A minibinder against Nematocida cofilin

The starting design is a 66-residue minibinder that lays several strands and a helix against a largely helical patch of cofilin, an actin-binding protein, from Nematocida. All structures and binding outcomes described here are computed, not measured.

Target sequence: MIGLGENFDIILDQVEKVRTKELLYMVFRFQENNPKIYEIRESHENPNKNNKFIIKDEEELKRGFDIFQSNIKTHGCCYALFDFETNLEDGSSRSLLFLITLIPDEFNVKEKFLYSAHIQRVVENLKTSVKILQINKYEDLSYSRLKQVCLSLKKA

Starting binder sequence: MRFMFLVFDRDTDIVIDRQPFTFRDNDDVRDFLFDMFNDNYDARYRGGIFYFITKDGRRYEFRLLQ

The two are predicted to dock like this:
């Protein structure tokens, strides 16, 4: 009896950990492509969890992102919540919580549809503000792209 | 035939996501929707756009590209 119904609570626990910088990112999928049951595929500790106010070397931030980019390739179509951090020209840092919707072009049409069709349900249930970024090719998931998006939003 | 799949915010009706799909023809789209939802849904086609609503009330479109 795996039909636990909607078990999004397990995701919400991880979401809070990403929001509070305990986790750098977490990755989740529908279990066996069942949109009513979620499974956590990966959770990655934030190396800065004890020092979130310390300015980090941008190459260190990029290395954390590169780990994420590499690891996310192992999960197929998925959703990922990533705590993106980057440095500004004035020496300060900025964070933005991304929801990456990874739907690679090479996957079968049924799986791609499943993930695309449920984006709104996922966003509604996250109960936190996120920036949605849809990725169809792994190479489009890059530090510079996320930085560009992050910088474009903070003027308000 | 290429389509853009649109996902709408239920409350604001603003497009929140776009995803391209390729199907052989309109019948292929209809067969796909039937298979994916396997239950009641109301799908209509007009002017290069498939409109459909799932049984939980979420609205979607497949819009023919080009």
């Amino acid at each position: 009896m795996i039909g636990l119904g909607e078990n999004f609570d397990i995701i919400l626990d991880q979401v809070e950990k990403v929001r509070t910088k305990e986790l750098l990112y977490m990755v989740f999928r529908f279990q066996e492509n069942n949109p009513k049951i979620y499974e956590i595929r990966e959770s990655h500790e934030n190396p800065n969890k004890n020092n979130k106010f310390i300015i980090k070397d941008e190459e260190e931030l990029k290395r954390g992102f590169d780990i994420f980019q590499s690891n996310i390739k192992t999960h197929g179509c998925c959703y990922a919540l990533f705590d993106f951090e980057t440095n500004l020209e004035d020496g300060s840092s900025r964070s933005l919580l991304f929801l990456i919707t990874l739907i690679p072009d090479e996957f079968n049409v049924k799986e791609k549809f499943l993930y695309s069709a449920h984006i709104q349900r996922v966003v509604e249930n996250l109960k936190t503000s996120v920036k949605i970024l849809q990725i169809n090719k792994y190479e489009d998931l890059s530090y510079s792209r996320l930085k560009q998006v992050c910088l474009s939003l903070k003027k308000a | 035939m290429r389509f853009m799949f649109l996902v709408f915010d239920r409350d604001t009706d603003i497009v929140i996501d776009r995803q391209p799909f390729t199907f052989r023809d309109n019948d292929d789209v209809r067969d796909f929707l039937f298979d994916m939802f396997n239950d009641n849904y109301d799908a209509r086609y007009r002017g290069g756009i498939f409109y459909f609503i799932t049984k939980d009330g979420r609205r979607y479109e497949f819009r023919l590209l080009q």

Below, Met1, Ile2 and all residues numbered above 100 belong to the target, and the rest to the binder. The target's Phe113 is surrounded by the binder's Phe5, Phe21, Phe32, Met36, Phe37, Phe52 and Phe62. The binder's second strand hydrogen-bonds to Ser116, Gln134 and Asn136, while its Arg10, Asp56 and Arg58 meet the charged target residues Arg121 and Glu124. Each variant is made from, and compared with, the best design so far, called the parent.

Threonine in place of Phe5 is predicted to be deleterious. From the binder's first strand, the ring rests on the target's Phe113, Ser116 and Ala117. The variant cannot be placed reliably on the target, but a small, polar threonine probably leaves much of that surface uncovered.

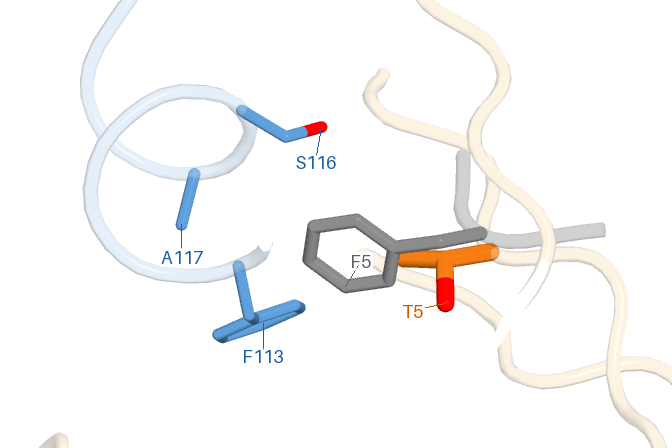
Threonine (orange) in place of Phe5 (gray), with target residues Phe113, Ser116 and Ala117 (blue). These views use one predicted model apiece and draw its polar contacts as dashes; the description keeps to bonds found in a majority of the models.

With asparagine in place of Arg10 and isoleucine in place of Gln19, the modelled interaction gets weaker. In the parent, Arg10 forms a salt bridge from a loop to Glu124, and Gln19 hydrogen-bonds from the second strand to Gln134 and Asn136. Losing either the charge or the amide could matter, although the variant's binding geometry is uncertain.

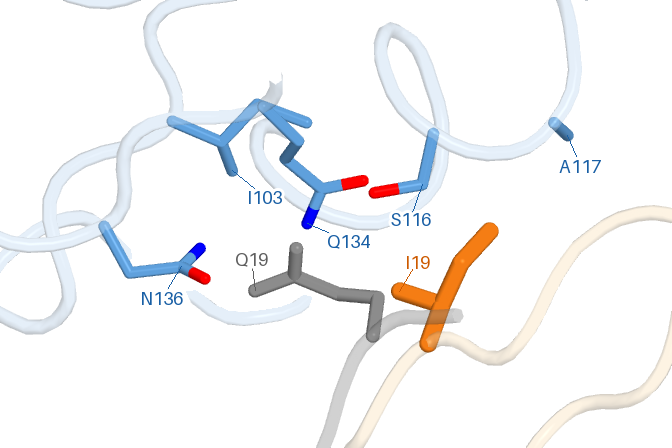
Isoleucine in place of Gln19, with the target's Ile103, Ser116, Gln134 and Asn136.

Tyrosine in place of Phe37 is predicted to be neutral, and the parent is kept. Either ring reaches from the binder's helix to the target's Phe113, and the added hydroxyl appears to contribute little.

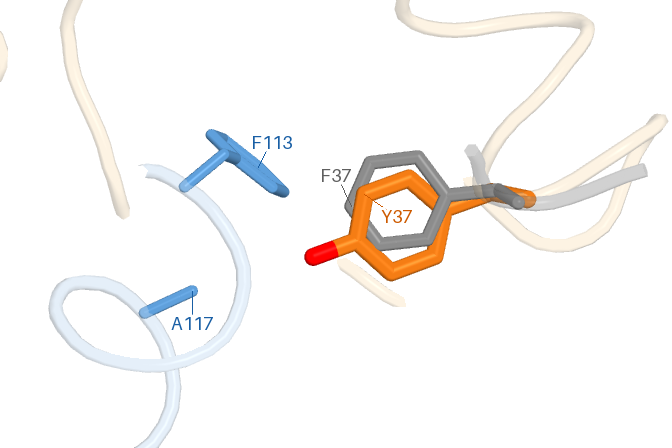
Tyrosine in place of Phe37, with the target's Phe113 and Ala117.

Leucine in place of Phe37 makes the design more likely to bind, by the model, and this variant becomes the parent. Leucine gives up the ring's contact with Phe113 and only grazes Ile2, while the binder's Tyr60 gains a hydrogen bond to Arg121. The local contacts do not explain the gain, which may come from a small adjustment elsewhere.

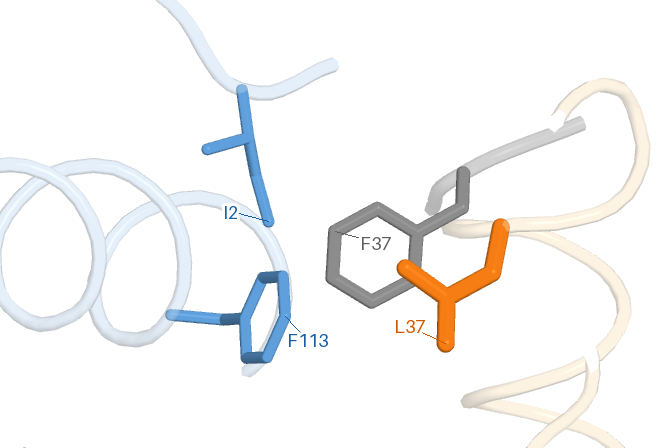
Leucine in place of Phe37, with the target's Ile2 and Phe113.

Glutamate in place of Gln19, together with arginine in place of Pro20, is predicted to be strongly deleterious. The parent's Gln19 lies against Ile103 and bonds to Gln134 and Asn136, while Pro20 skims Asp105, Lys112 and Asn136. No dependable arrangement emerges for the variant. Glutamate cannot donate hydrogen bonds as glutamine does, and replacing proline frees the backbone, so either could unsettle the second strand.

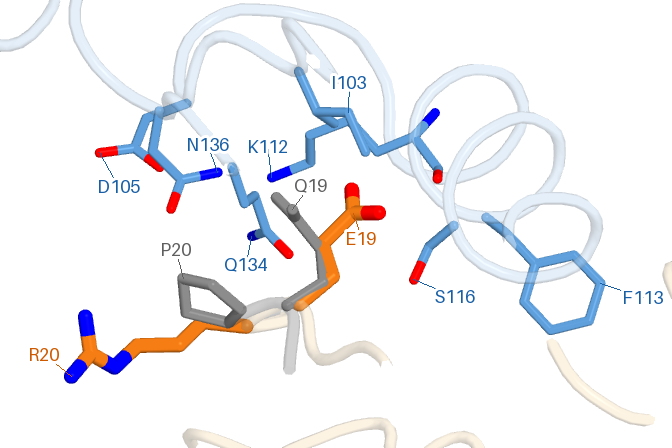
Glutamate in place of Gln19 and arginine in place of Pro20, laid onto the parent's pose, with target residues including Ile103, Lys112, Gln134 and Asn136.

Histidine in place of Asp17 makes the modelled interaction much weaker. The aspartate, also on the second strand, hydrogen-bonds to Ser116 and touches Ile119 and Gln134. The model cannot settle how this variant sits, so the contacts leave the penalty in this parent unexplained.

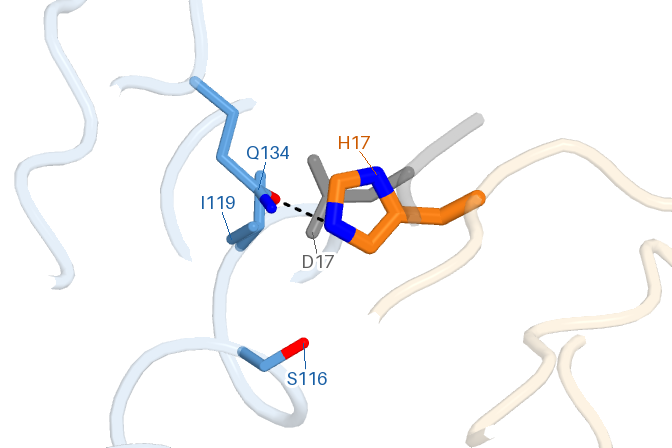
Histidine in place of Asp17, with the target's Ser116, Ile119 and Gln134.

With glutamine in place of Asp9 and tyrosine in place of Arg58, the modelled interaction gets much stronger, and both mutations are carried forward. Arg58, on the fifth strand, bonds to Gln120 and pairs with Glu124, but holds its positive charge close to the target's Arg121. Tyrosine lies against all three and hydrogen-bonds to Glu124. Position 9 trades a hydrogen bond to Gln120 for a glancing contact. Elsewhere, Asp35 gains a salt bridge to Lys110, and Leu37 settles against Ile2 and Phe113. Relief of charge repulsion is a plausible cause, though neither mutation is tested alone.

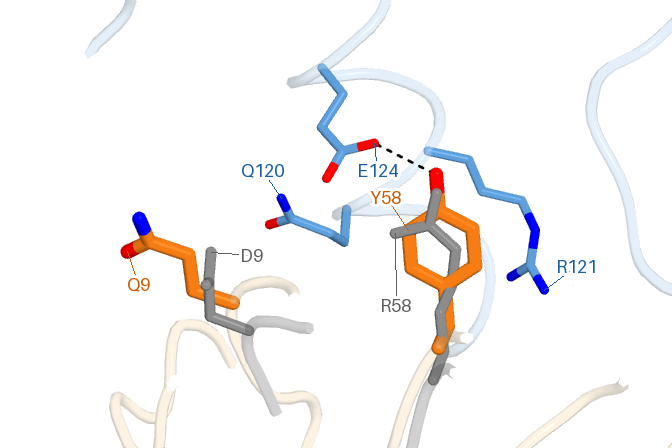
Tyrosine in place of Arg58 and glutamine in place of Asp9, with the target's Gln120, Arg121 and Glu124.

A variant with aspartate in place of Phe8 and lysine in place of Leu37 is less likely to bind, by the model. Phe8 only brushes Gln120, whereas Leu37 contacts Ile2 and Phe113, and neither charged replacement keeps a steady hold on the target. The binder shifts, making some new contacts along its second strand but losing the salt bridge from Arg10 to Glu124. One or both positions probably need a nonpolar side chain.

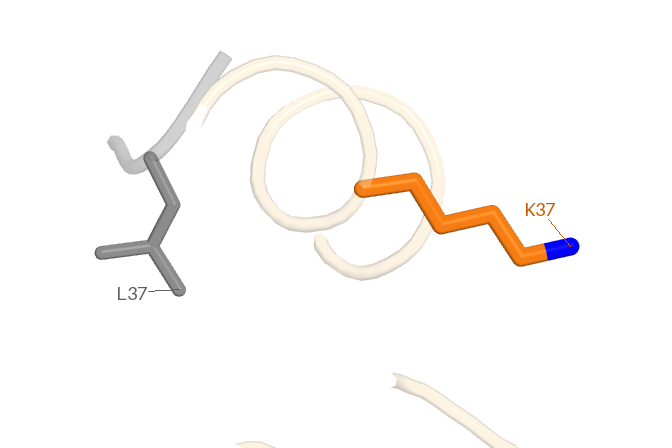
Lysine in place of Leu37, with the parent laid onto the variant's pose and no target residue near enough to draw.

Glutamate in place of Tyr60 is predicted to be highly deleterious. This fifth-strand tyrosine rests on Ala117 and hydrogen-bonds both to that residue's backbone and to Arg121. The variant's placement is uncertain. Although glutamate might seem a natural partner for Arg121, it probably cannot reproduce the ring's packing or the hydroxyl's bond to the backbone.

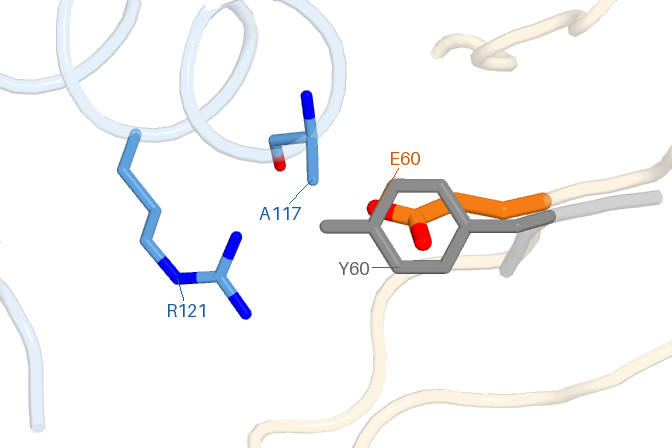
Glutamate in place of Tyr60, with the target's Ala117 and Arg121.

Glutamine in place of Arg10 and histidine in place of Ile16 leave the design far less likely to bind, by the model. Position 10 loses its salt bridge to Glu124, and position 16 exchanges packing against Gln120 for a faint touch on Gln134. Leu37 also leaves Ile2 and Phe113. New contacts from Val7 and Phe52 apparently do not compensate.

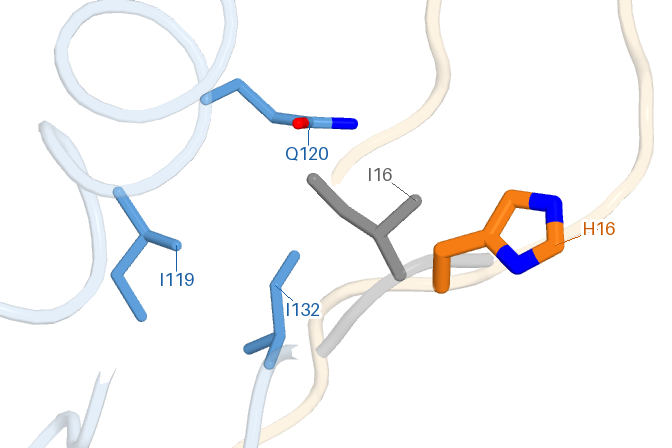
Histidine in place of Ile16, with the target's Ile119, Gln120 and Ile132.

The modelled interaction gets much weaker with glycine in place of Asp35. The salt bridge from the binder's helix to the target's Lys110 disappears, and nothing replaces it. Glycine also tends to destabilize helices, so the cost may be structural as well as electrostatic.

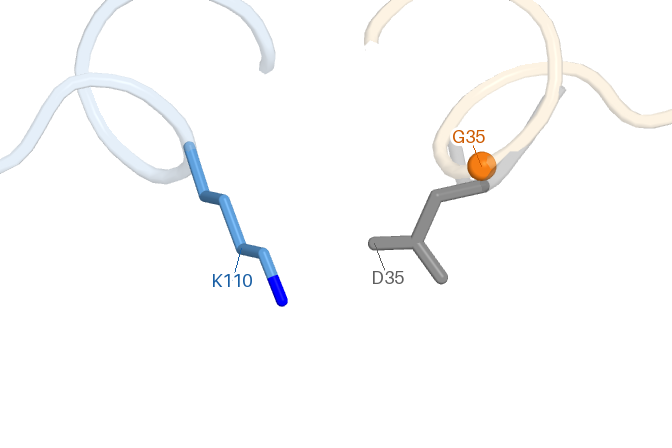
Glycine in place of Asp35, with the target's Lys110.

Histidine in place of Arg10, combined with leucine in place of Asp56, is predicted to be strongly deleterious. Both loop residues lose their salt bridges, to Glu124 and Arg121 respectively. Histidine still lies against Gln120 and Glu124, but leucine finds no lasting contact, and Arg121 also loses its hydrogen bonds from Thr54 and Tyr60. This charged patch seems to need complementary charges in the binder's loops.

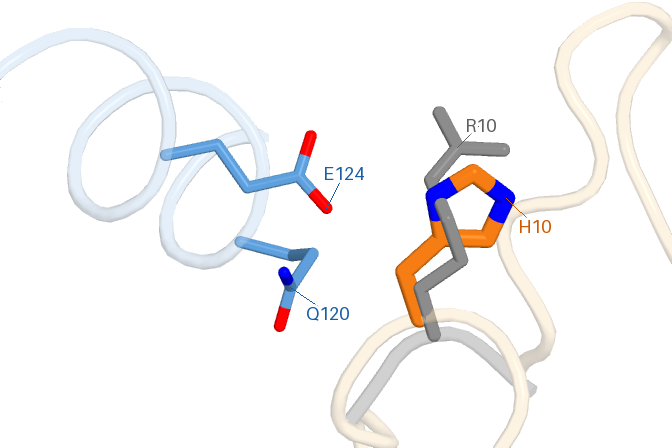
Histidine in place of Arg10, with the target's Gln120 and Glu124.

By the model, isoleucine in place of Phe8 makes binding far less likely. The first-strand phenylalanine hardly reaches Gln120 and isoleucine has no stable target contact, so direct contacts explain little. The salt bridges from Arg10 and Asp35 are lost, although Pro20 and Tyr41 gain hydrogen bonds. Phe8 may support the binder's own fold and thereby position other residues.

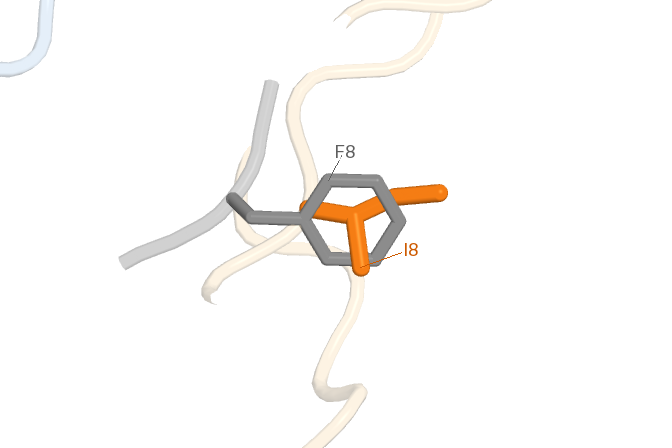
Isoleucine in place of Phe8, with no target residue near enough to draw.

With tyrosine in place of Ile16 and methionine in place of Tyr60, the modelled interaction weakens. Tyr16 keeps the contact with Gln120 and adds Ile119 and Ile132. Met60 touches Ala117 and Ile2 but lacks the hydrogen bonds to Arg121 and the Ala117 backbone, and Asp35 and Leu37 lose their contacts too. These losses seem to outweigh the added packing.

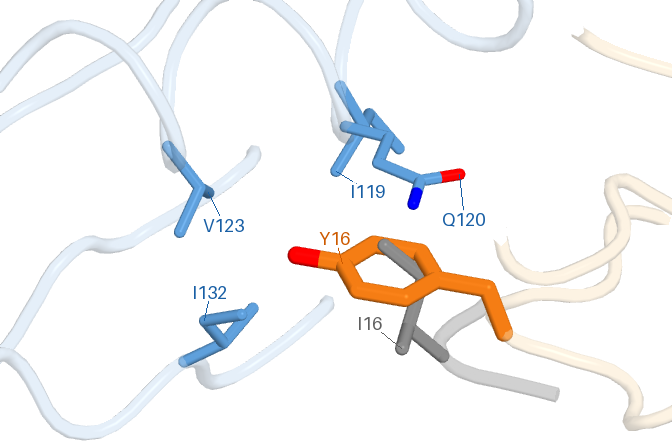
Tyrosine in place of Ile16, with the target's Ile119, Gln120, Val123 and Ile132.

The pairing of histidine in place of Arg10 with glutamine in place of Tyr58 is predicted to be deleterious. His10 only skims Gln120, and Gln58 stays against Gln120 and Arg121. Neither position now engages the target's Glu124, which may account for the decline.

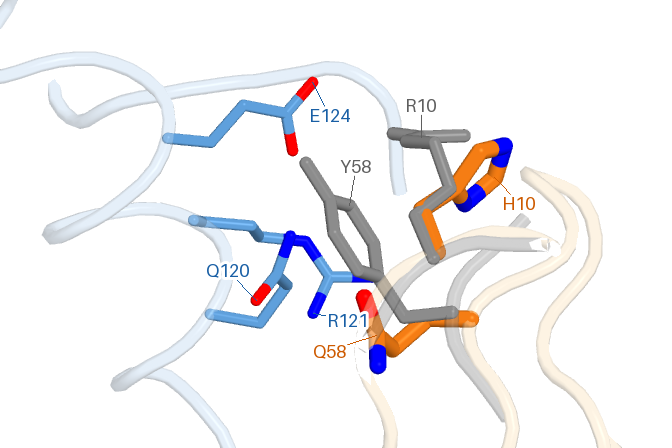
Glutamine in place of Tyr58 and histidine in place of Arg10, with the target's Gln120, Arg121 and Glu124.

Glutamine in place of Met36 gives a weaker modelled interaction. From the binder's helix, methionine spans Lys110 and Phe113, whereas glutamine contacts only Phe113. The neighbouring Asp35 loses its salt bridge, and Leu37 its packing. A polar amide probably suits this hydrophobic cluster less well than a flexible thioether does.

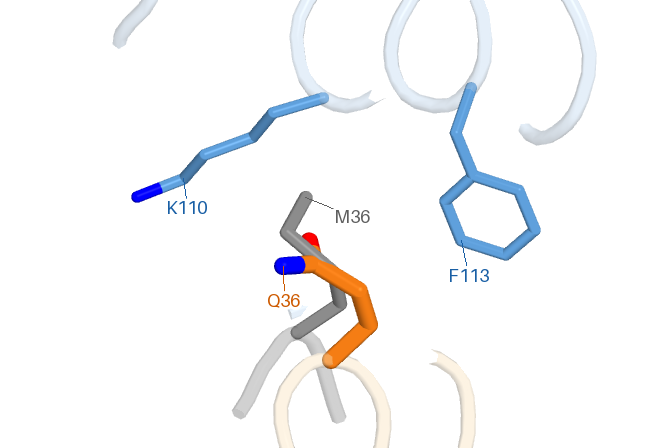
Glutamine in place of Met36, with the target's Lys110 and Phe113.

Histidine in place of Asp17, now in the parent carrying Gln9 and Tyr58, is predicted to be beneficial and is retained. Histidine keeps the hydrogen bond to Ser116 and the contact with Ile119, adds a bond to Gln134, and lies against both bonding partners. Gln19 gains a bond to the backbone of Ile103, and the backbone of Pro20 gains one to Lys112, while Gln19 releases Asn136 and Leu37 loses its packing. The same mutation is predicted to be strongly deleterious in the earlier parent, which suggests that its value depends on the rest of the interface.

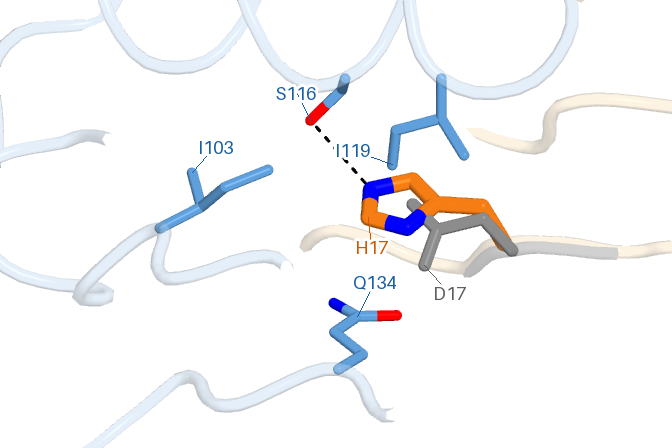
Histidine in place of Asp17, with the target's Ile103, Ser116, Ile119 and Gln134.

With leucine in place of both Phe32 and Tyr58, the design is more likely to bind, by the model, and becomes the parent. On the helix, Leu32 keeps the ring's contacts with Val109, Lys110 and Phe113, while Leu33 now reaches Phe113 and Met36 reaches Leu114. Leu58 stays against Gln120 and Arg121 but gives up Glu124, which remains paired with Arg10, and Gln19 loses its bond to Gln134. A smaller residue at 32 may let the helix fit more closely, but the two mutations cannot be credited separately.

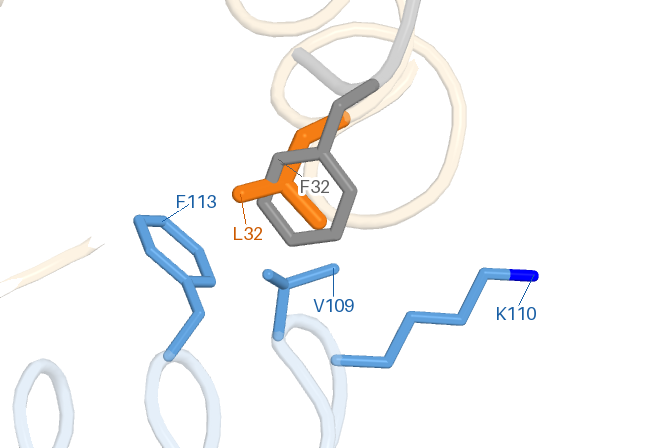
Leucine in place of Phe32, with the target's Val109, Lys110 and Phe113.

Tyrosine in place of His17 and phenylalanine in place of Met36 make the modelled interaction weaker. Tyrosine extends to Ile103 and bonds to Asn136, but forfeits the hydrogen bonds to Ser116 and Gln134. Phenylalanine keeps Phe113 and exchanges Met1, Lys110 and Leu114 for Ala117 and His118. The backbone bond from Pro20 to Lys112 is also lost. Either larger side chain may fit its site less well.

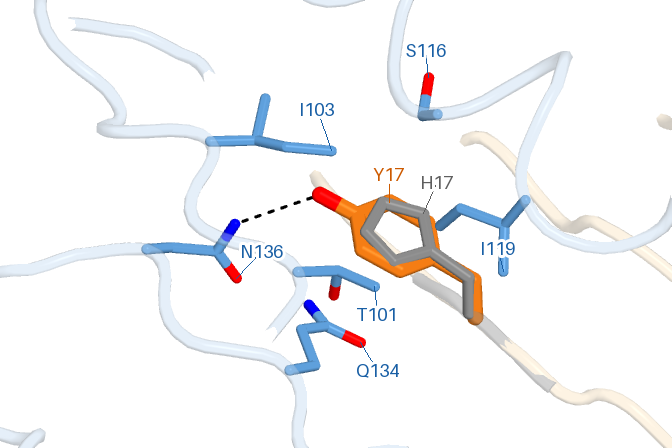
Tyrosine in place of His17, with target residues including Ile103, Ser116, Ile119, Gln134 and Asn136.

The best design of the series carries Gln9, His17, Leu32, Leu37 and Leu58. Its interface is predicted with confidence, and by the model it is far more likely to bind than the starting design.

Final binder sequence: MRFMFLVFQRDTDIVIHRQPFTFRDNDDVRDLLFDMLNDNYDARYRGGIFYFITKDGLRYEFRLLQ

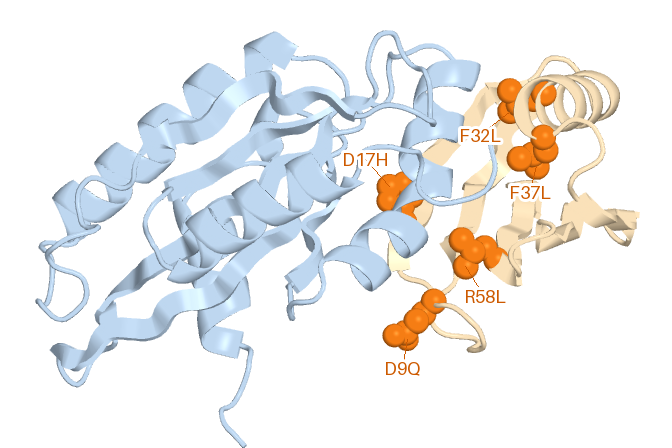
The final complex, with the target pale blue, the binder pale orange and the side chains that differ from the start as orange spheres.

The predictions favor a binder that encloses the target's Phe113 in nonpolar side chains: rings at binder positions 5, 21, 52 and 62, leucines at 32, 33 and 37, and a flexible methionine at 36. Around this centre they favor hydrogen bonds, from Tyr60 to the backbone of Ala117, from Gln19 to the region around Ile103, and from position 17 to Ser116. Histidine is preferred at 17 only once positions 9 and 58 have changed.

At the rim, the predictions favor Arg10 against Glu124, Asp35 against Lys110 and Asp56 against Arg121, although only Asp35 is tested alone. Position 58, beside Arg121, is an uncharged tyrosine or leucine in the best-ranked variants. By the model, the changes to avoid are polar replacements in the hydrophobic cluster, removal of those three rim charges, and replacement of Tyr60 or of Phe8, which matters despite scarcely meeting the target.